The target was peptide methionine sulfoxide reductase MsrB.

Target sequence: MTNRDQWQQLDEEQYRVARCGGTERPFTGKYWDHKGDGTYVCVCCRAPLFDSRHKYDSGSGWPSFWQPAEGADIAELTDTSHGMARTEVRCGNCQAHLGHVFPDGPPPTGLRYCINSASLDFSPRGG

Starting nanobody sequence: EVQLVESGGRLVRTGGSLRLSCAASGYTSSRYTAGWFRQAPGKEREVVAAIIMGDGDLFYADSVKGRFTISRDNAKNTVYLQMNSLKPEDTAVYYCARKDGSKDKSSSEDYKLYWGQGTQVTVSS

Co-folded model of the target and the binder:
């Protein structure tokens, strides 16, 4: 199965967020409260993006990570669309919109990658 | 244990205004997301507005933007929803919800979302 075949299987919300840059509503996605052990991959291209070992409960209503998975390719762009500068993050392989990164996260990085569940799929460890 | 109590729901006419309050008590964190959800008969519960933890970013559902304003008074541990220009489609039970944030990277008690009992808002034609 190719990346194109996987990409063509996006549902409406996944497409709106990952390809059109929308933001999922807080507390509605699959992964904000998900505790599974494994790798969060890009919903569009399946590139590894985040590791469950870096996931934490930020209280934000979206899945939150204090760093990307080791070796993940994450693109960062300045976003001023809401009157404040924020750092948008995208999948570096396919440019899917993922969410934003903030400097209010926990040690050791101090970062919070606030990611839309609709931009992710989950690959369980060992499975 | 956090307890949330909504108040202020009532019958109002189309075009009217109403202010909902959500008072929190019990053990609470200073870092939290608070929000309002609503559920109309035969519909699923939907998020209406939220104050997001961190720098206090605001979320509004498209259907209420420009008409509803969420705010908070941390000294009173209370969150408000000011609803203006009300429409019959705003008729619903309104629930407040709260999610305390954590500095821990894991816990078996993580991800708990607290809910109030709800307050009925009815907007007549």
């Amino acid at each position: 199965m190719t990346n194109r075949d996987q990409w063509q299987q996006l549902d409406e919300e996944q497409y709106r967020v990952a390809r059109c840059g929308g933001t999922e509503r807080p507390f509605t996605g699959k992964y904000w409260d998900h505790k599974g052990d494994g790798t969060y991959v890009c919903v569009c291209c399946r590139a590894p993006l985040f590791d469950s070992r870096h996931k934490y409960d930020s209280g934000s209503g979206w899945p939150s990570f204090w760093q990307p998975a080791e070796g993940a390719d994450i693109a960062e762009l300045t976003d001023t669309s809401h009157g404040m500068a924020r750092t948008e993050v995208r999948c570096g392989n396919c440019q899917a919109h993922l969410g934003h990164v903030f400097p209010d996260g926990p040690p050791p990085t101090g970062l919070r990658y606030c990611i839309n569940s609709a931009s992710l799929d989950f690959s369980p460890r060992g499975g | 244990e956090v307890q949330l109590v909504e108040s202020g729901g009532r019958l109002v006419r189309t075009g009217g205004s109403l202010r909902l309050s959500c008072a929190a008590s019990g053990y609470t964190s200073s870092r939290y997301t608070a929000g309002w959800f609503r559920q109309a008969p035969g519909k699923e519960r939907e998020v209406v507005a939220a104050i997001i933890m961190g720098d206090g970013d605001l979320f509004y559902a498209d259907s209420v933007k420009g008409r509803f304003t969420i705010s908070r008074d941390n000294a009173k541990n209370t969150v408000y929803l000011q609803m203006n220009s009300l429409k019959p489609e705003d008729t619903a039970v309104y629930y407040c919800a709260r999610k305390d944030g954590s500095k821990d990277k894991s816990s078996s008690e993580d991800y708990k979302l607290y809910w109030g009992q709800g307050t009925q808002v009815t907007v007549s034609s």

All structures and binding effects described here were predicted by computation rather than measured.

The first candidate, M53A, was predicted to associate with the target more readily than the starting design. In the binder's CDR2, Met53 had rested against target residues Ser58, Gly59, Ser60 and Arg112, whereas alanine reached only Gly59. A backbone hydrogen bond between binder Tyr111 and target Asp57 also disappeared. These losses did not explain the gain, although methionine may have crowded the target loop. M53A was carried into the parent sequence, the best design so far and the basis for the next candidate.

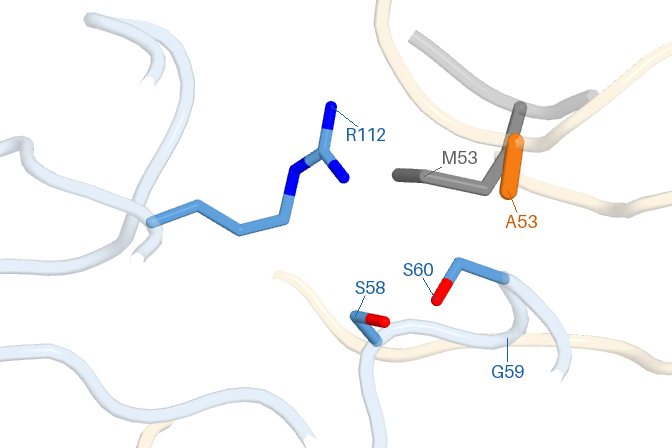
M53A beside target Ser58, Gly59, Ser60 and Arg112, with the old side chain in gray, the new one in orange and target residues in blue. In every panel, a dashed line is a polar contact in that particular model; a bond that most other predictions lack is treated as absent in the text.

In the model, G54E and S106Y together appeared to leave the binder far worse at binding than the parent sequence. Gly54 in CDR2 had only grazed target Asp104 and Arg112, and Ser106 in CDR3 had made no lasting target contact. With both small residues enlarged, the binder could not be placed reliably. Neither mutation could be blamed separately, and both were discarded.

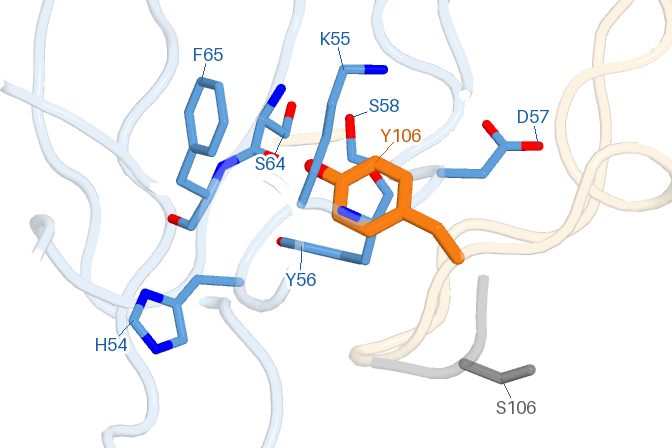
S106Y near target Lys55, Tyr56, Asp57 and Ser58, with the variant superimposed on the parent pose.

With K103Y engineered into CDR3, the binder was expected to be an essentially unchanged partner for the target. Lysine and tyrosine alike only brushed target Pro106 and Pro107, so the aromatic ring found no substantial packing. Binder Lys105 lost its contacts with target Trp66 and Pro106, at no evident net cost. The parent sequence kept Lys103.

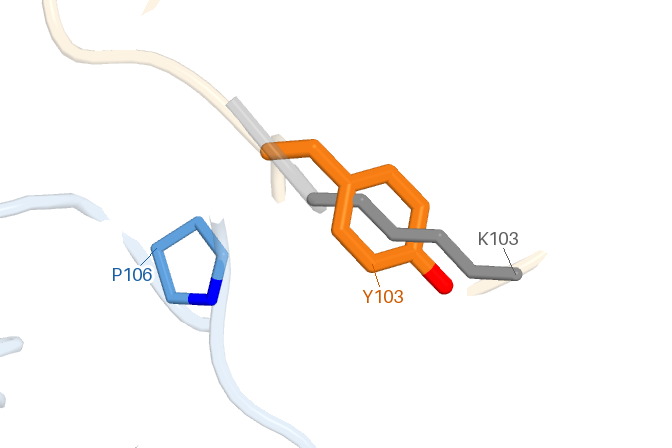
The binder mutation K103Y beside target Pro106.

S106M, compared with the parent sequence, was predicted to reduce affinity sharply. Although binder Ser106 had no persistent partner on the target, replacing it alone with methionine left no dependable bound structure. Direct contacts did not account for this; a small polar residue may have been needed to maintain the shape of CDR3.

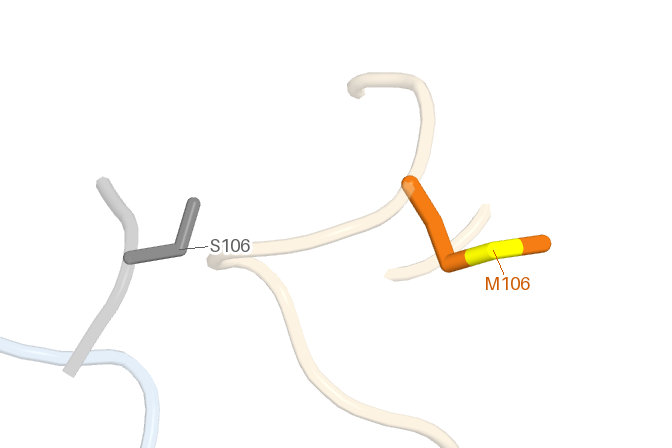
S106M superimposed on the parent pose, with no target residue near enough to be drawn.

The D104E candidate was computed to associate about as readily as the parent sequence. Binder Asp104 had lain at the fringe of target Pro106, and the longer glutamate added only a glancing contact with target Tyr56. Conserving the charge at a peripheral CDR3 position apparently changed little, and the mutation was not adopted.

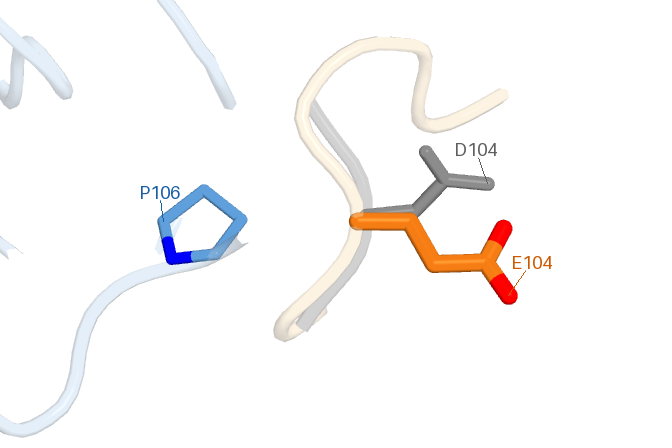
The binder mutation D104E beside target Pro106.

As modelled, S106I made the binder much worse at binding than the parent sequence. Isoleucine replaced a CDR3 serine that had no regular contact with the target, and the binding geometry became uncertain. Aromatic, flexible and branched replacements had now all fared badly, although tyrosine had been tried only alongside G54E. This suggested that the loop tolerated neither added bulk nor loss of the hydroxyl when the two came together.

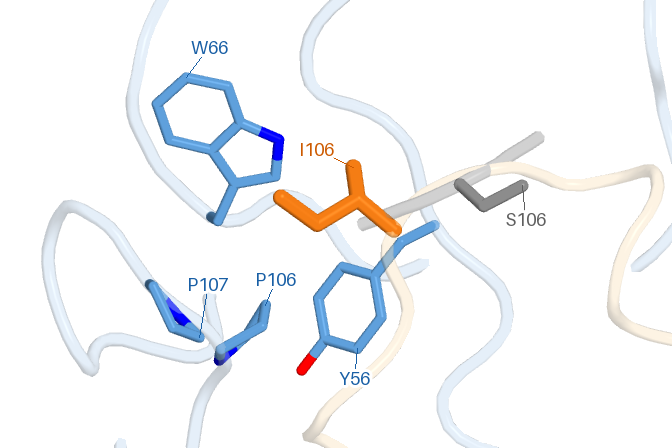
S106I with target Tyr56, Trp66, Pro106 and Pro107.

Introducing I52L into CDR2 was predicted to give the target a looser partner than the parent sequence. Ile52 had fitted against target Pro26, Ser60 and Trp62; leucine kept the proline and tryptophan but lost Ser60. Because the two side chains are alike in size and hydrophobicity, the position of the branch probably determined the fit. Isoleucine was retained.

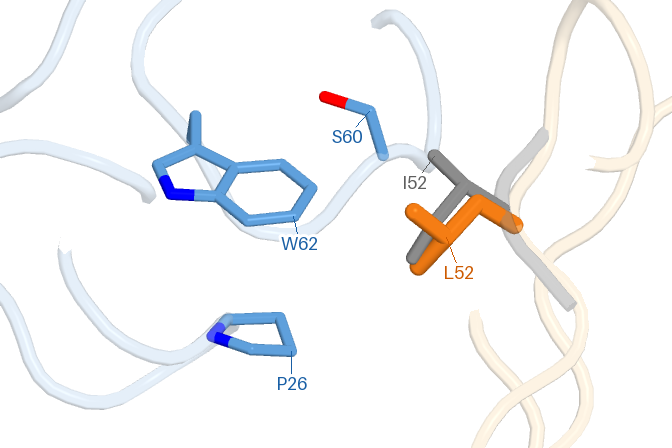
I52L with target Pro26, Ser60 and Trp62.

A53S, relative to the parent sequence, was predicted to reduce affinity. Serine preserved the alanine's contact with target Gly59 and added a hydrogen bond to the backbone of target Ser58, while binder Arg31 no longer lay close to the like charge of target Arg112. Both changes looked favorable, so the contacts did not explain the result. The new bond may have failed to repay the cost of stripping water from the hydroxyl, and Ala53 stayed.

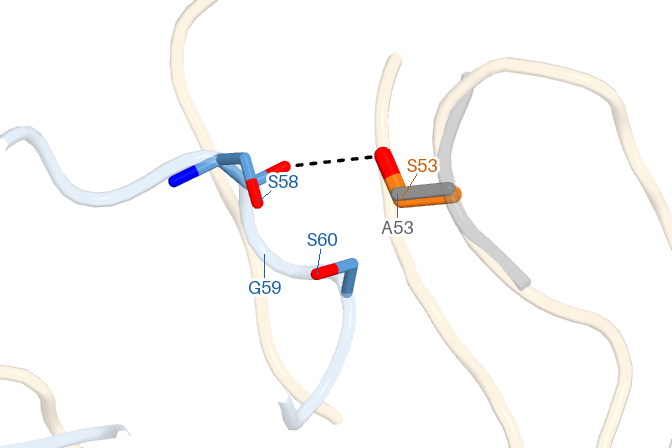
A53S with target Ser58, Gly59 and Ser60.

The E109Q candidate was expected to engage the target about as readily as the parent sequence. Glu109 in CDR3 had formed a backbone hydrogen bond with target Lys35, whereas glutamine instead leaned on target Tyr56 and Asp57. One interaction seemed to offset the other, and removing the negative charge brought no clear advantage. The mutation was not carried forward.

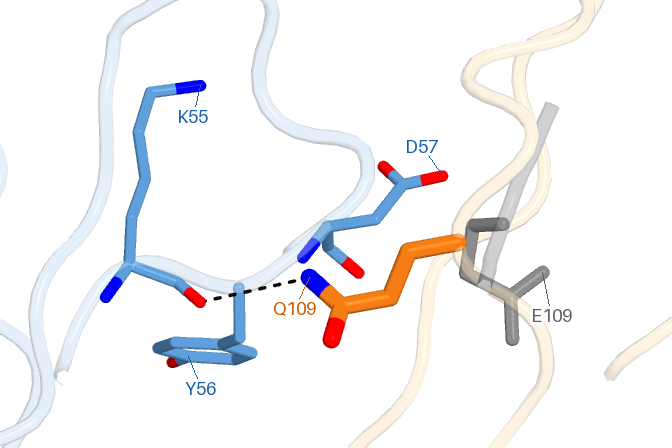
E109Q with target Lys55, Tyr56 and Asp57.

In the calculation, D110E appeared to leave the binder far poorer at binding than the parent sequence. Asp110 in CDR3 had made only marginal contact with target Lys35. Glutamate kept this and edged toward target Asp57, while binder Lys105 lost its packing against target Pro106. Repulsion between the acids or a shift in the loop may have contributed, but such faint contacts gave no firm explanation for so large an effect.

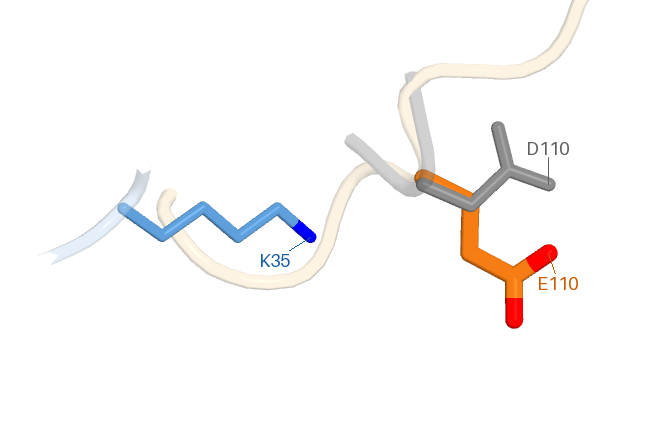
D110E beside target Lys35.

With E109S built into the binder, the target was predicted to find it a tighter partner than the parent sequence. Serine preserved the backbone hydrogen bond to target Lys35 and also nestled against target Asp57, forming a hydrogen bond with it. Since neutral glutamine had not helped, the gain probably reflected a short hydrogen-bond donor suited to the aspartate, beyond any effect of removing charge. E109S joined M53A in the parent sequence.

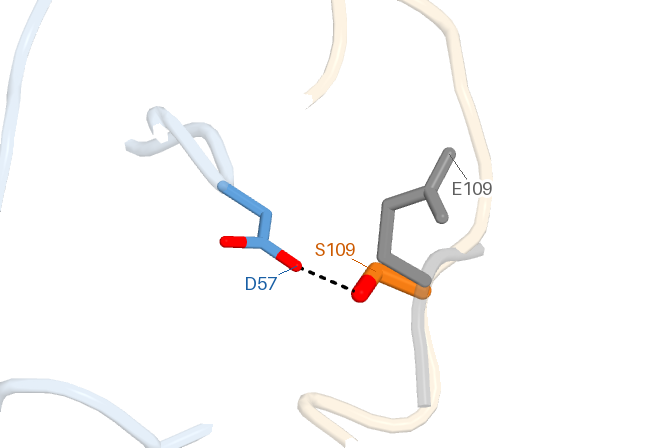
E109S beside target Asp57.

Y111K, compared with this new parent sequence, was predicted to reduce affinity greatly. Tyr111 in CDR3 had lain among target Trp32, Asp33, Lys35 and Asp57 and had hydrogen-bonded to target Lys55. Lysine retained only a tenuous contact with Asp57. A positive charge near acidic residues was apparently no substitute for the broad ring and its hydroxyl, and tyrosine was kept.

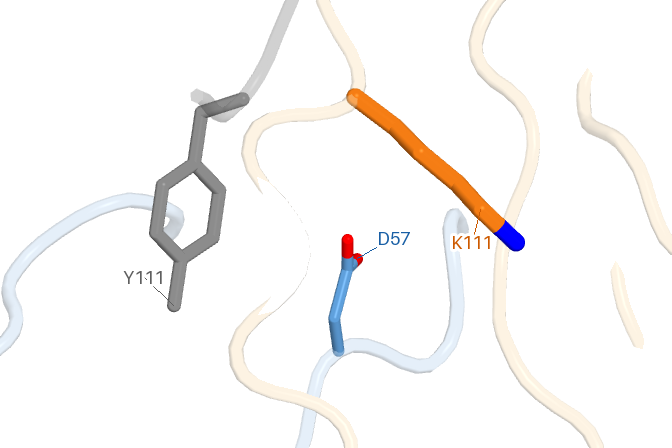
Y111K beside target Asp57, with the parent binder superimposed on the variant's pose.

The K99Y candidate was modelled as associating far less readily than the parent sequence. Lys99 in CDR3 had run along target Phe27, Trp32 and Gly59 and formed a salt bridge with target Asp57. With tyrosine, no trustworthy bound arrangement emerged. Lysine probably suited this site because it offered both a slender hydrocarbon chain to the aromatic rings and a positive tip to the acid, a combination that tyrosine lacked.

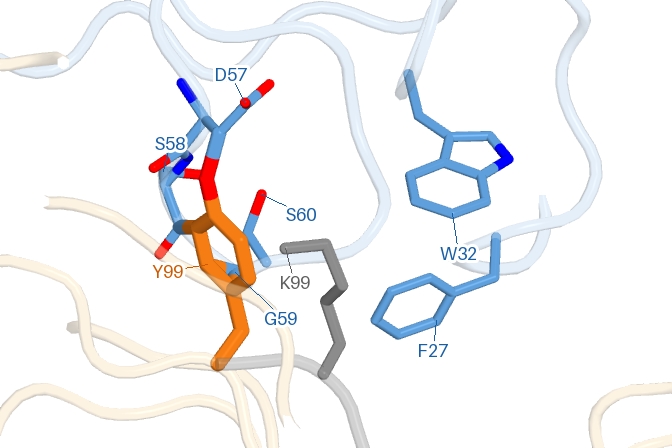
K99Y with target Phe27, Trp32, Asp57 and Gly59.

In the model, combining K105S with S109E left the binder much worse at binding than the parent sequence. Lys105 in CDR3 had lain against target Trp66, Pro106 and Pro108, and Ser109 had bonded to target Lys35 and Asp57. The candidate's position on the target was too uncertain to assign new contacts. S109E reversed an earlier gain and plausibly contributed, but this pair did not reveal each mutation's share. Neither was retained.

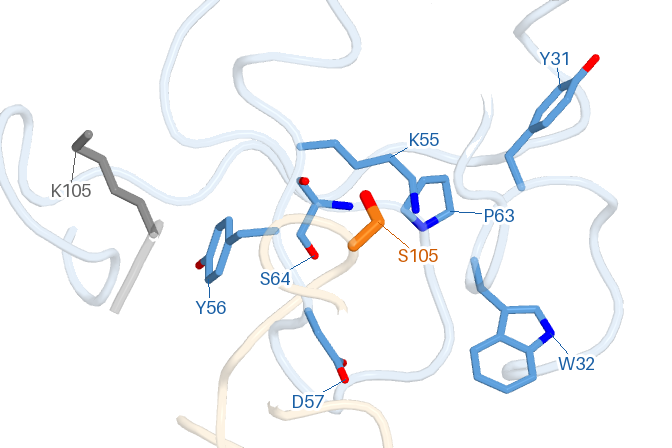
K105S near target Trp32, Lys55, Tyr56 and Asp57, with the variant superimposed on the parent pose.

When F59W and K105S were introduced together, the binder was predicted to be about as tight a partner as the parent sequence. Tryptophan in CDR2 covered target Arg25 and Pro26 as phenylalanine had, although binder Val47 lost contact with Arg25. Ser105 gave up target Pro108 but still met Trp66 and Pro106, adding a backbone hydrogen bond with Trp66 and a hydrogen bond to the backbone of target Pro107. Serine was thus tolerated in this setting, perhaps because polar bonds replaced lost packing. The parent sequence remained as it was.

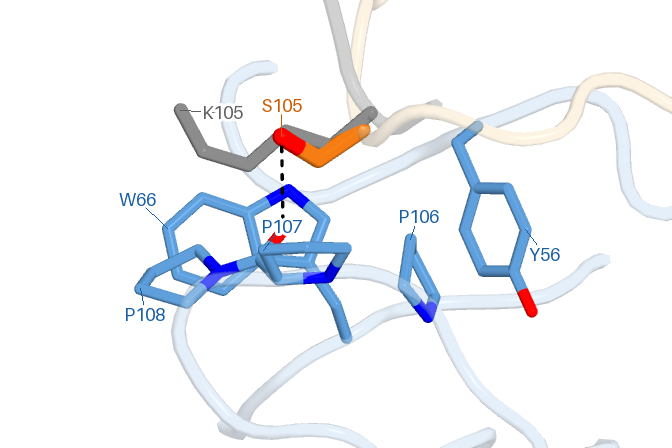
K105S with target Tyr56, Trp66, Pro106, Pro107 and Pro108.

D55N and S102R, compared with the parent sequence, were jointly predicted to enhance affinity. In CDR2, Asp55 had rested on target Phe102, whereas asparagine formed a backbone hydrogen bond with target Asp104. In CDR3, Arg102 kept the serine's backbone-to-backbone hydrogen bond with target Asp57 and added packing against that residue. Both mutations made the binder more positive near target acids, which may have helped, but neither was tested alone. Both entered the parent sequence.

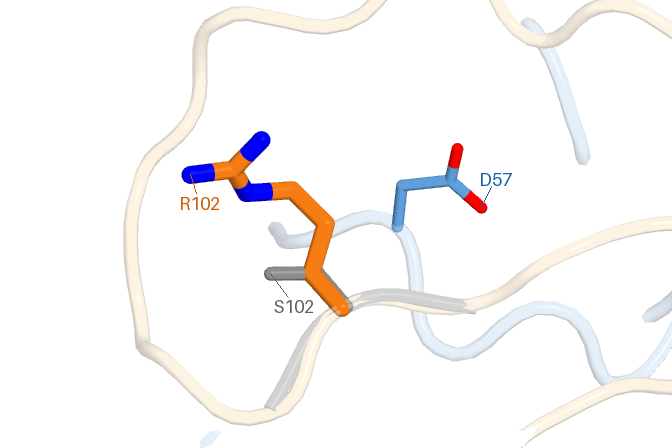
S102R beside target Asp57.

The K105V candidate was predicted to associate far less readily than the updated parent sequence. Binder Lys105 had spanned target Trp66, Pro106 and Pro108, while the valine variant yielded no reliable binding mode. Lost length or charge seemed an incomplete explanation, since serine had been tolerated alongside F59W, though not alongside S109E. The branched, nonpolar valine may have offered neither lysine's reach nor serine's hydrogen bonding, and it was rejected.

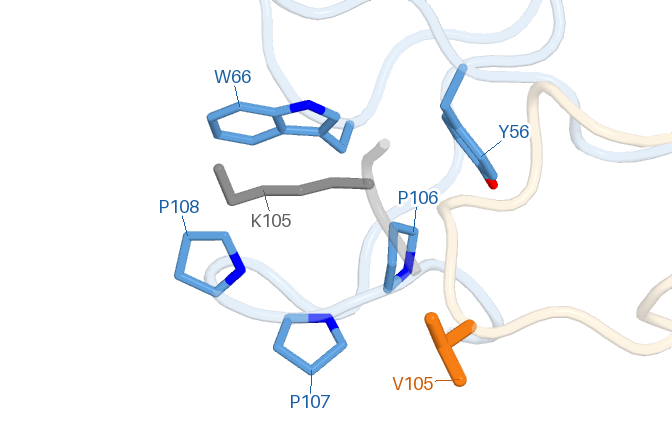
K105V near target Tyr56, Trp66, Pro106, Pro107 and Pro108, with the variant superimposed on the parent pose.

The best design overall carried M53A, D55N, S102R and E109S. It was predicted to bind far better than the starting design, and its interface was modelled with confidence.

Final sequence: EVQLVESGGRLVRTGGSLRLSCAASGYTSSRYTAGWFRQAPGKEREVVAAIIAGNGDLFYADSVKGRFTISRDNAKNTVYLQMNSLKPEDTAVYYCARKDGRKDKSSSSDYKLYWGQGTQVTVSS

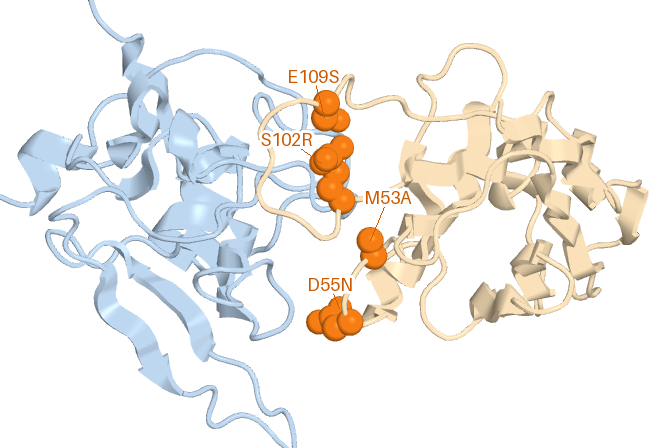
The whole final complex, with the target in pale blue, the binder in pale orange and the side chains changed by M53A, D55N, S102R and E109S as orange spheres.

Taken together, the predictions favored a binder whose CDR3 surrounded target Asp57 and covered the nearby aromatic residues of this site, which consisted mostly of loops. Binder Lys99 supplied a long, positive side chain and Tyr111 a ring with a hydroxyl, both also contacting target Trp32. A short hydrogen-bond donor was preferred at binder position 109, and Arg102 was favored in combination with a neutral Asn55. Binder Lys105 extended the interface to target Trp66 and the adjacent prolines. Binder Thr33, Phe37 and Leu113 gathered around target Phe27, although their importance was not tested.

In CDR2, the predictions favored isoleucine at position 52, a small nonpolar residue at 53 and an aromatic ring at 59, where only phenylalanine and tryptophan were compared. Binder positions 103 and 104 accepted the mutations tried without benefit. The changes to avoid were bulky hydrophobic residues at binder position 106, valine at 105, a longer acid at 110, tyrosine at 99 and lysine at 111. Binder Ser106 and Asp110 scarcely met the target, yet replacing either carried a large predicted cost, so sparse contact did not mean that a position was free to change.